Substitutions in a minibinder against a tetratricopeptide repeat protein

The target was a tetratricopeptide repeat protein from Alphaproteobacteria.

Target sequence: MRARLATAVLVTFMAFGAGGAYGAGSDTTTALTPAEVRAQLASAEGLIRQQNYRDAIQVLNQVVESSPREADAYNLLGFSYRKSKDFNRAERNYKRALRLNPEHKGAIEYYGELFIETDRREKAEGMLAKLETLCPSGCSELDQLRKALAGGQTSSADWPSDGS

Starting binder sequence: SDEEEDEAIENELDNLFDAIVMAVLALVKAIAAGSSSSTIRRLARRLRRLQRRNRALAERSERNQARHARRRQ

The two are predicted to dock like this:
């Protein structure tokens, strides 16, 4: 069998949000650059701070479609679905974040909080133990999960690590 | 079939996740209890073995998904 040469197709960015309305040839997907991924993640975090989980999920789904190995995006999807009470989708996304980055402290914390909210306390304690190994000098994720286990409180809609 | 293989891999990844969580908890508890160094080393070795298997299986899953995408296009 002979190898085929793939012809490169020039991909034009349509920066206008309604550009997909002319669907007859507009389905071309363009990979996001790393800077664009960071911008989209920051946009989703802003929507989460406003408790706009529906729009955050839409943005994050676009990120993972273009960048299926972006663990931060799956973590934020897990958070947004958990706050929307979709615990099944939340868990699937946290698992994917942790498969991509097993030391993702945010995902470990938030998955631990999901375990508390779904009455799986022993697994939440396992996530706390994991944070203890990752944060021997302490970290905000460890403090938040420890507090949730002690008082039954879970993370609010506000980001606990927004230290800016 | 490809779907059956993918589902089996996903189920095993879920089992490995649970095993790793419990292995971390056991190790931390043993350290806090002042268990012998041989016990701690054995628990740490078990945890590393589970983590290595999980990474290998996750990489196999990604290779299979890349293969499936090439078949579609």
């Amino acid at each position: 069998m002979r190898a085929r040469l793939a012809t490169a197709v020039l991909v034009t960015f349509m920066a206008f949000g309604a550009g997909g309305a002319y669907g007859a040839g507009s389905d071309t997907t363009t990979a996001l650059t790393p800077a664009e991924v960071r911008a989209q993640l920051a946009s989703a975090e802003g929507l989460i701070r406003q408790q706009n989980y529906r729009d955050a999920i839409q943005v994050l789904n676009q990120v993972v479609e273009s960048s299926p190995r972006e663990a931060d995006a799956y973590n934020l999807l897990g958070f947004s679905y958990r706050k929307s009470k979709d615990f099944n989708r939340a868990e699937r996304n946290y698992k994917r974040a942790l498969r991509l980055n097993p030391e993702h402290k945010g995902a470990i914390e938030y998955y631990g909080e999901l375990f508390i909210e779904t009455d799986r306390r022993e697994k939440a304690e396992g996530m706390l133990a994991k944070l203890e190994t990752l944060c021997p000098s302490g970290c905000s994720e460890l403090d938040q999960l420890r507090k949730a286990l002690a008082g039954g409180q879970t993370s609010s809609a506000d980001w606990p690590s927004d230290g800016s | 079939s490809d779907e059956e293989e993918d589902e089996a891999i996903e189920n095993e990844l879920d089992n490995l996740f649970d095993a790793i969580v419990m292995a971390v908890l056991a190790l931390v508890k043993a350290i806090a209890a002042g268990s012998s160094s041989s016990t701690i080393r054995r628990l740490a070795r078990r945890l590393r073995r589970l983590q290595r298997r999980n990474r290998a299986l996750a990489e196999r899953s990604e290779r299979n998904q890349a293969r499936h995408a090439r078949r579609r296009q």

All structures and binding outcomes described here were computed, and none was measured in an experiment.

1. Glu10Gln+Met22Ser changed two residues on the binder's first helix, where Glu10 had formed a salt bridge with target Arg99 and Met22 had rested against target Glu122. The mutant scored far below the starting design, which remained the running best. It could not be placed on the target with confidence. Losing either the charge pair or methionine's bulk may have been responsible, but the two effects were not separated.

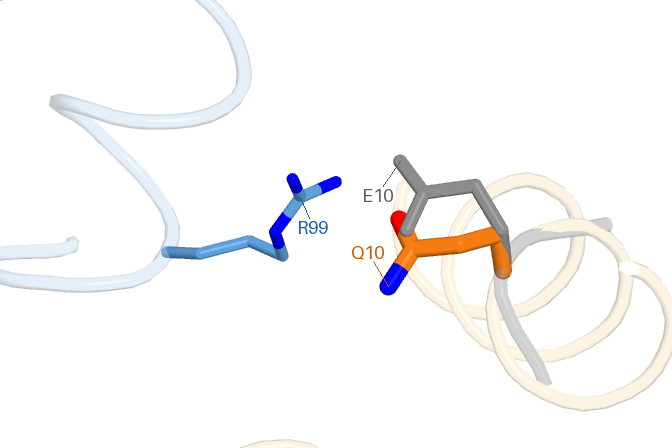
Glu10Gln near target Arg99, with the mutant overlaid on the earlier design's pose, the old side chain in gray, the new one in orange and the target in blue. Here and below, any dashes link polar atoms that lie close in one sampled model; only those that persist from model to model count as bonds in the text.

2. Asn54Ser shortened a residue on the binder's second helix that had made no consistent contact with the target. Predicted binding was essentially unchanged, and the substitution was not kept. Serine also found no regular partner, which suggested that this exchange of polar side chains mattered little to the interface.

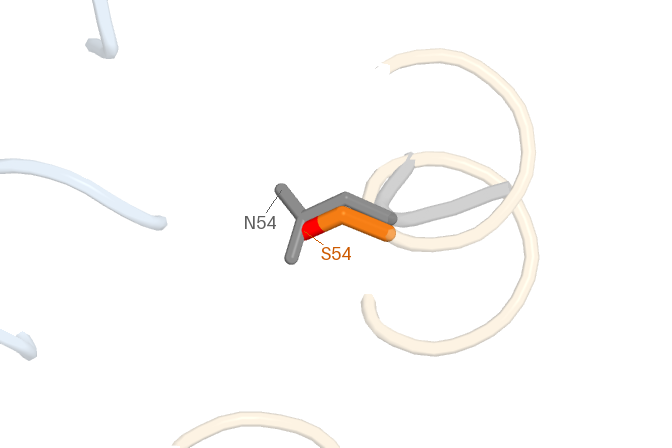
Asn54Ser, with no target residue near enough to be drawn.

3. Leu25Lys put a positive charge on the first helix, where leucine had lain against target Gly126. The calculation strongly disfavored it relative to the starting design and gave no reliable binding arrangement. Glycine has no side chain and leaves a shallow patch on a helix, which leucine probably covered better than a flexible, charged lysine could.

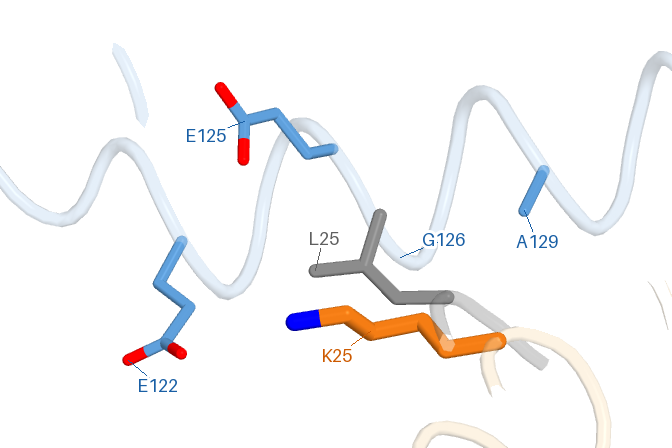
Leu25Lys beside target Glu122, Glu125, Gly126 and Ala129.

4. Asp14Trp replaced a first-helix acid that had both pressed against target Lys95 and formed a salt bridge with it. This was predicted to impair binding severely compared with the running best. No dependable complex emerged. Tryptophan removed the negative charge and added a large ring, either of which could have been a poor match for this basic patch.

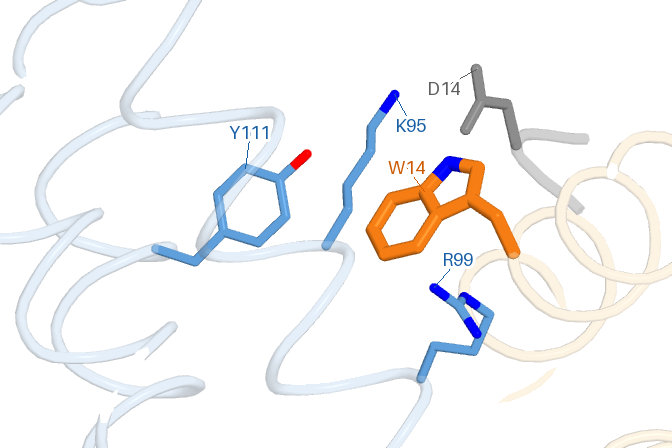
Asp14Trp with target Lys95, Arg99 and Tyr111.

5. Glu10Trp exchanged the binder's salt-bridge partner for target Arg99 for an aromatic residue. The mutant fell far below the running best in the calculation, and its position on the target was uncertain. As in the first mutant, the acid at position 10 was gone, consistent with a need for negative charge there.

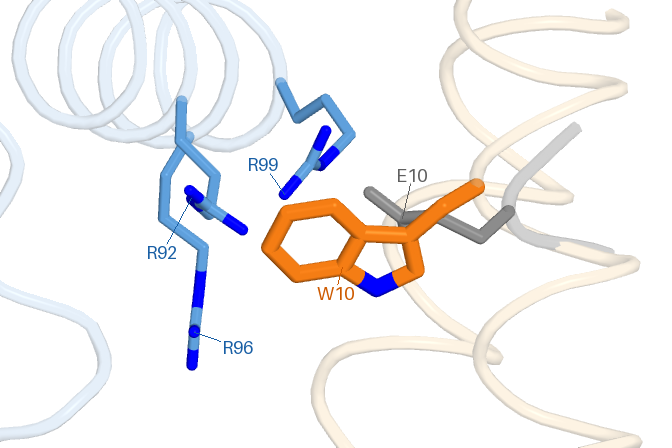
Glu10Trp with target Arg92, Arg96 and Arg99.

6. Leu25Val placed a shorter hydrophobic residue where the binder had covered target Gly126. It was computed to be highly unfavorable against the running best, and the binder had no well-defined placement. Valine reaches less far than leucine and, being branched next to the backbone, suits helices less well. Either property might have contributed.

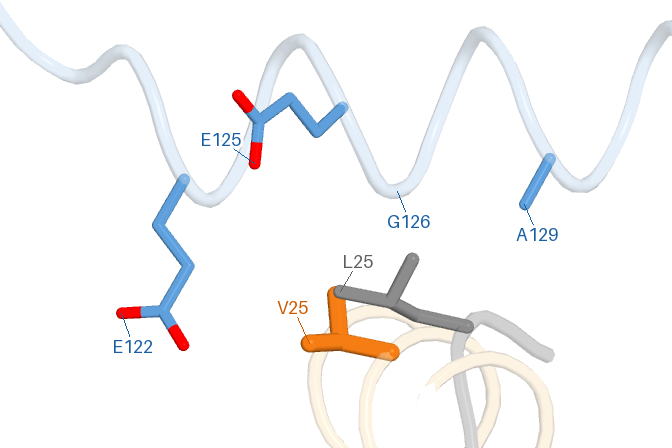
Leu25Val opposite target Glu122, Glu125, Gly126 and Ala129.

7. Asp14Glu added one methylene group to the binder acid that had paired with target Lys95. The calculation heavily disfavored the mutant, leaving the starting design as the running best. Its contacts could not be reliably assigned. Because the charge was preserved, the result suggested that side-chain length or geometry mattered at this position.

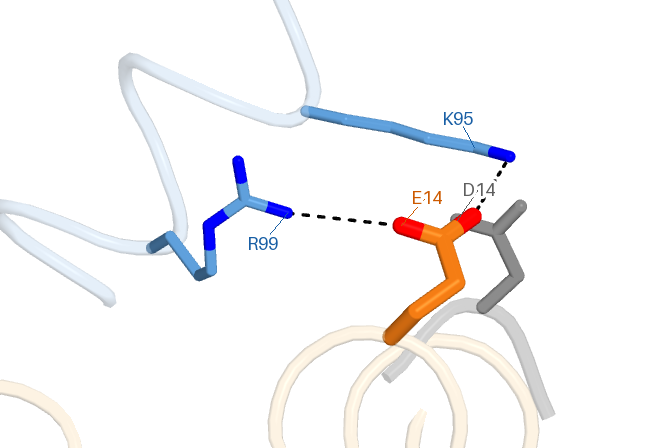
Asp14Glu near target Lys95 and Arg99.

8. Phe17Thr+Val24Ile altered two first-helix residues: Phe17 had nestled against target Leu98, Tyr111 and Met127, and Val24 had touched target Ala129 and Lys130. The pair scored far below the running best, with no convincing bound structure. Removing the aromatic ring from a hydrophobic patch seemed the likelier cause, although neither substitution was tested alone.

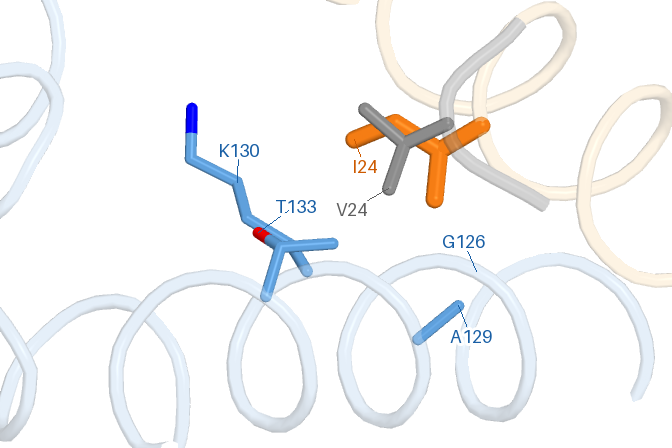
Val24Ile with target Gly126, Ala129, Lys130 and Thr133.

9. Val24Thr swapped a methyl group for a hydroxyl in the binder side chain next to target Ala129 and Lys130. The substitution was predicted to improve binding over the starting design, and this mutant became the running best. Thr24 touched the same target residues, so the contacts did not explain the gain. A partly exposed site may have suited a more polar residue.

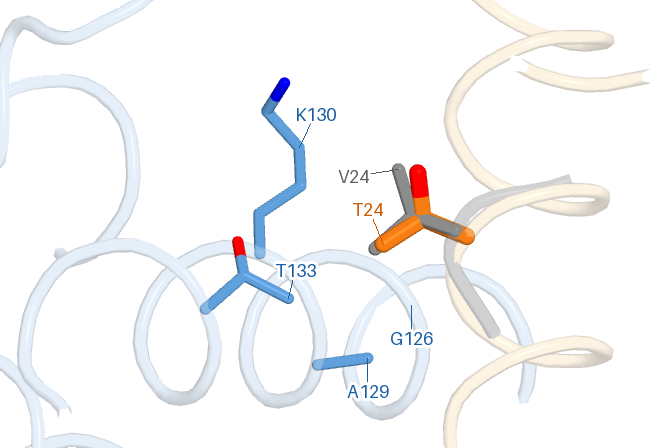
Val24Thr with target Gly126, Ala129, Lys130 and Thr133.

10. Glu62Leu, made on the Thr24 design, replaced a second-helix acid that had leaned on target Arg69 and formed a salt bridge with it. The calculation favored the change, and it was carried forward. Leu62 stayed against Arg69 and also reached target Leu100. Elsewhere, binder Phe17 gained target Phe115 and lost Leu98, while binder Val21 lost target Met127. The added nonpolar contact plausibly outweighed the salt bridge, though the shifts along the first helix may also have helped.

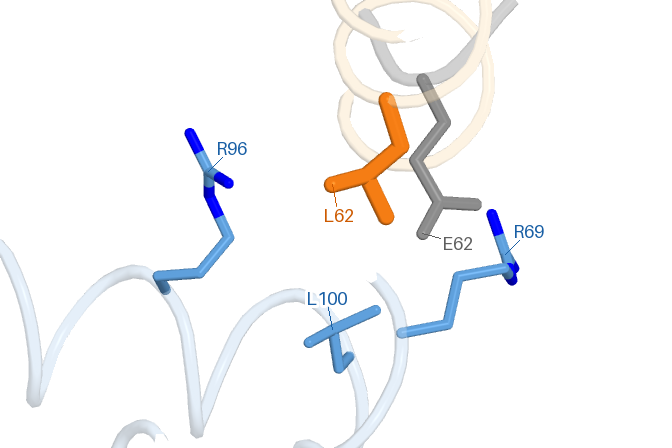
Glu62Leu with target Arg69, Arg96 and Leu100, showing the old binder overlaid on the new pose.

11. Leu25Phe introduced an aromatic ring where leucine, in the running best, had contacted target Glu125 and Gly126. It was computed to be very unfavorable and was dropped. Phe25 kept those neighbors and added target Ala129. Binder Asp14 and Phe17 gained contact with target Lys95 and Leu98, respectively, but binder Gln65 lost its hydrogen bond to target Arg96. The larger ring may have shifted how the binder sat, at a cost the added contacts did not repay.

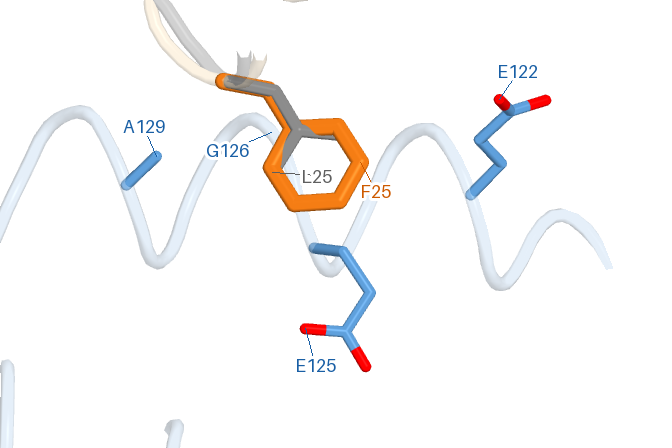
Leu25Phe beside target Glu122, Glu125, Gly126 and Ala129.

12. Leu25Gln offered a neutral amide in place of the binder leucine lying on target Glu125 and Gly126. This mutant scored far below the running best. Gln25 retained only Gly126, and binder Met22 came away from target Glu122. A polar side chain probably held this part of the first helix less snugly against the target.

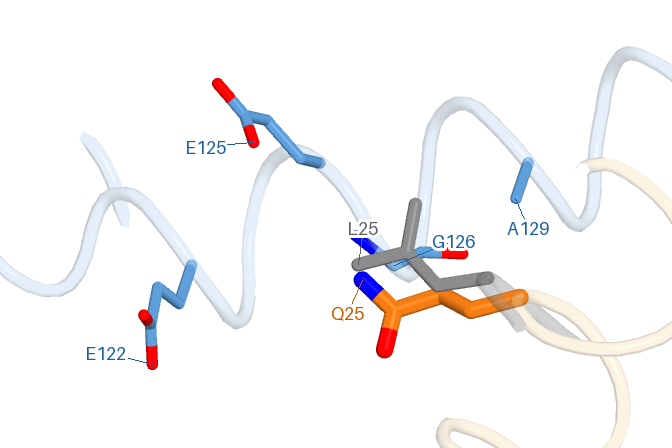
Leu25Gln near target Glu122, Glu125, Gly126 and Ala129.

13. Leu13Gly removed the first-helix side chain that had lain along target Arg99. Relative to the running best, binding was predicted to be greatly impaired. Glycine only grazed Arg99, and binder Glu10 and Asp14 both lost the salt bridges they had made with that arginine in the running best. Leucine may have held Arg99 within reach of the acids, and glycine may also have loosened the helix.

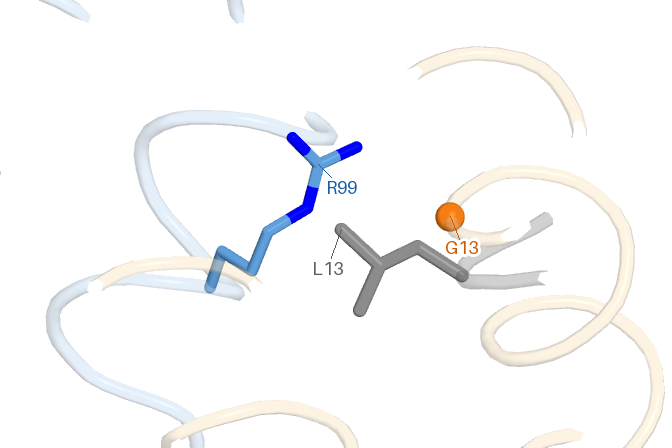
Leu13Gly next to target Arg99.

14. Leu25Ser put a small polar residue at the binder position that had covered target Glu125 and Gly126. The calculation disfavored it by a wide margin against the running best. Ser25 made only glancing contact with target Ala129, and binder Met22 again lost target Glu122. Together with the lysine, valine, phenylalanine and glutamine results, this pointed to a need for leucine's size and shape as well as its hydrophobicity.

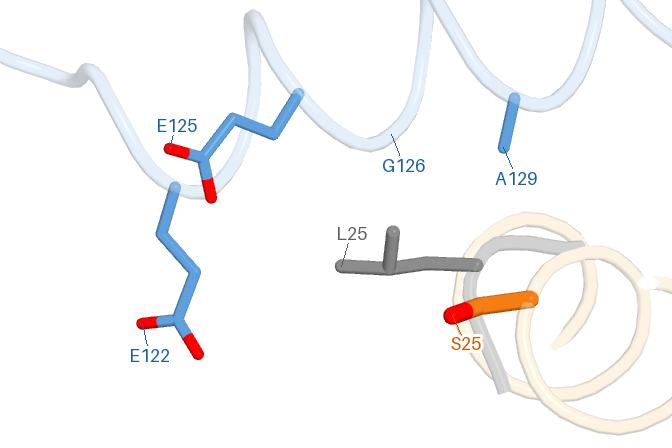
Leu25Ser opposite target Glu122, Glu125, Gly126 and Ala129.

15. Ala58Trp+Gln65Arg enlarged two second-helix residues: Ala58 had touched target Arg99, and Gln65 had hydrogen-bonded to target Arg96. The combination was computed to be much less favorable than the running best. Trp58 spread across target Arg96, Arg99 and Leu100, while Arg65 brought its positive charge close to Arg96. Binder Glu10 switched its salt bridge from Arg99 to Arg96, binder Leu62 lost Leu100, and binder Phe17 gained target Lys95 and Leu98. Charge repulsion, crowding by tryptophan or both could have accounted for the result.

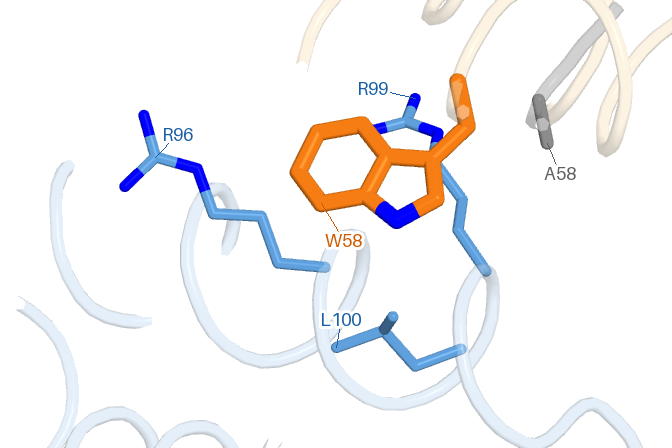
Ala58Trp with target Arg96, Arg99 and Leu100.

16. Thr24Tyr+Gln65Glu changed one residue on each binder helix, where Thr24 had sat against target Ala129 and Lys130 and Gln65 had hydrogen-bonded to target Arg96. The mutant scored above the running best and replaced it. Tyr24 kept threonine's contacts and extended to target Thr133, while Glu65 formed a salt bridge with Arg96. Broader packing and complementary charge were both plausible contributors, but neither substitution was tested alone.

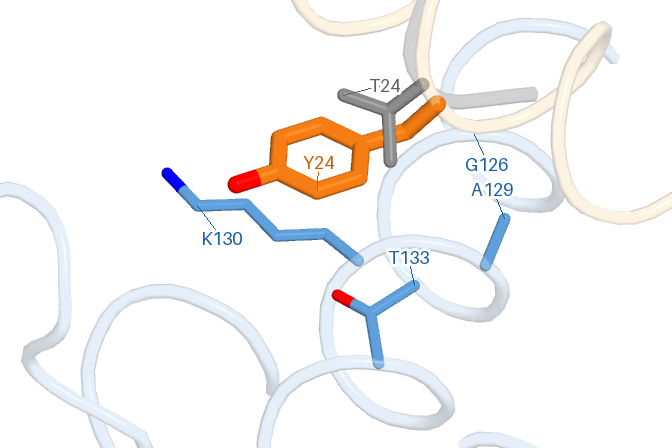
Thr24Tyr with target Gly126, Ala129, Lys130 and Thr133.

The best design overall carried Val24Tyr+Glu62Leu+Gln65Glu relative to the start. It scored far above the starting design, and its interface was predicted with confidence.

Final binder sequence: SDEEEDEAIENELDNLFDAIVMAYLALVKAIAAGSSSSTIRRLARRLRRLQRRNRALAERSLRNEARHARRRQ

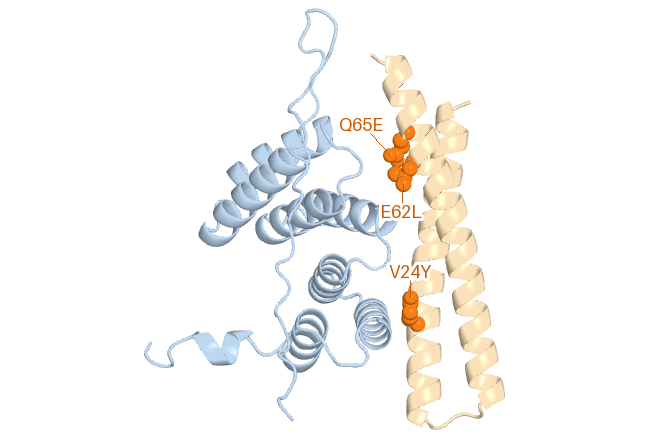
The whole final complex, with the target in pale blue, the binder in pale orange and the side chains changed by Val24Tyr+Glu62Leu+Gln65Glu as orange spheres.

The predictions favored a binder that met the target's basic residues with acids. In the final design, binder Glu10, Asp14, Asp18 and Glu65 paired with target Arg99, Lys95, Lys123 and Arg96, respectively, and binder Leu13 lay alongside Arg99. Binder position 62 was the exception: leucine, which contacted target Leu100 and in the final design made a backbone hydrogen bond with target Arg69, was preferred to glutamate.

The first helix supplied most of the predicted packing. Binder Phe17 set its ring against target Tyr111, Phe115 and Met127, while binder Val21, Met22, Tyr24, Leu25 and Val28 followed the target helix from Glu122 to Thr133. Position 25 favored leucine over every alternative tried, whereas position 24 accepted threonine or, together with Glu65, tyrosine. Binder Asp18, Val21 and Val28 were never varied.

The calculations argued against replacing Leu25, lengthening Asp14, reducing Leu13 to glycine or giving up the acid at position 10. On the evidence of paired substitutions only, they also disfavored small polar residues at binder positions 17 and 22, and tryptophan at 58 combined with arginine at 65.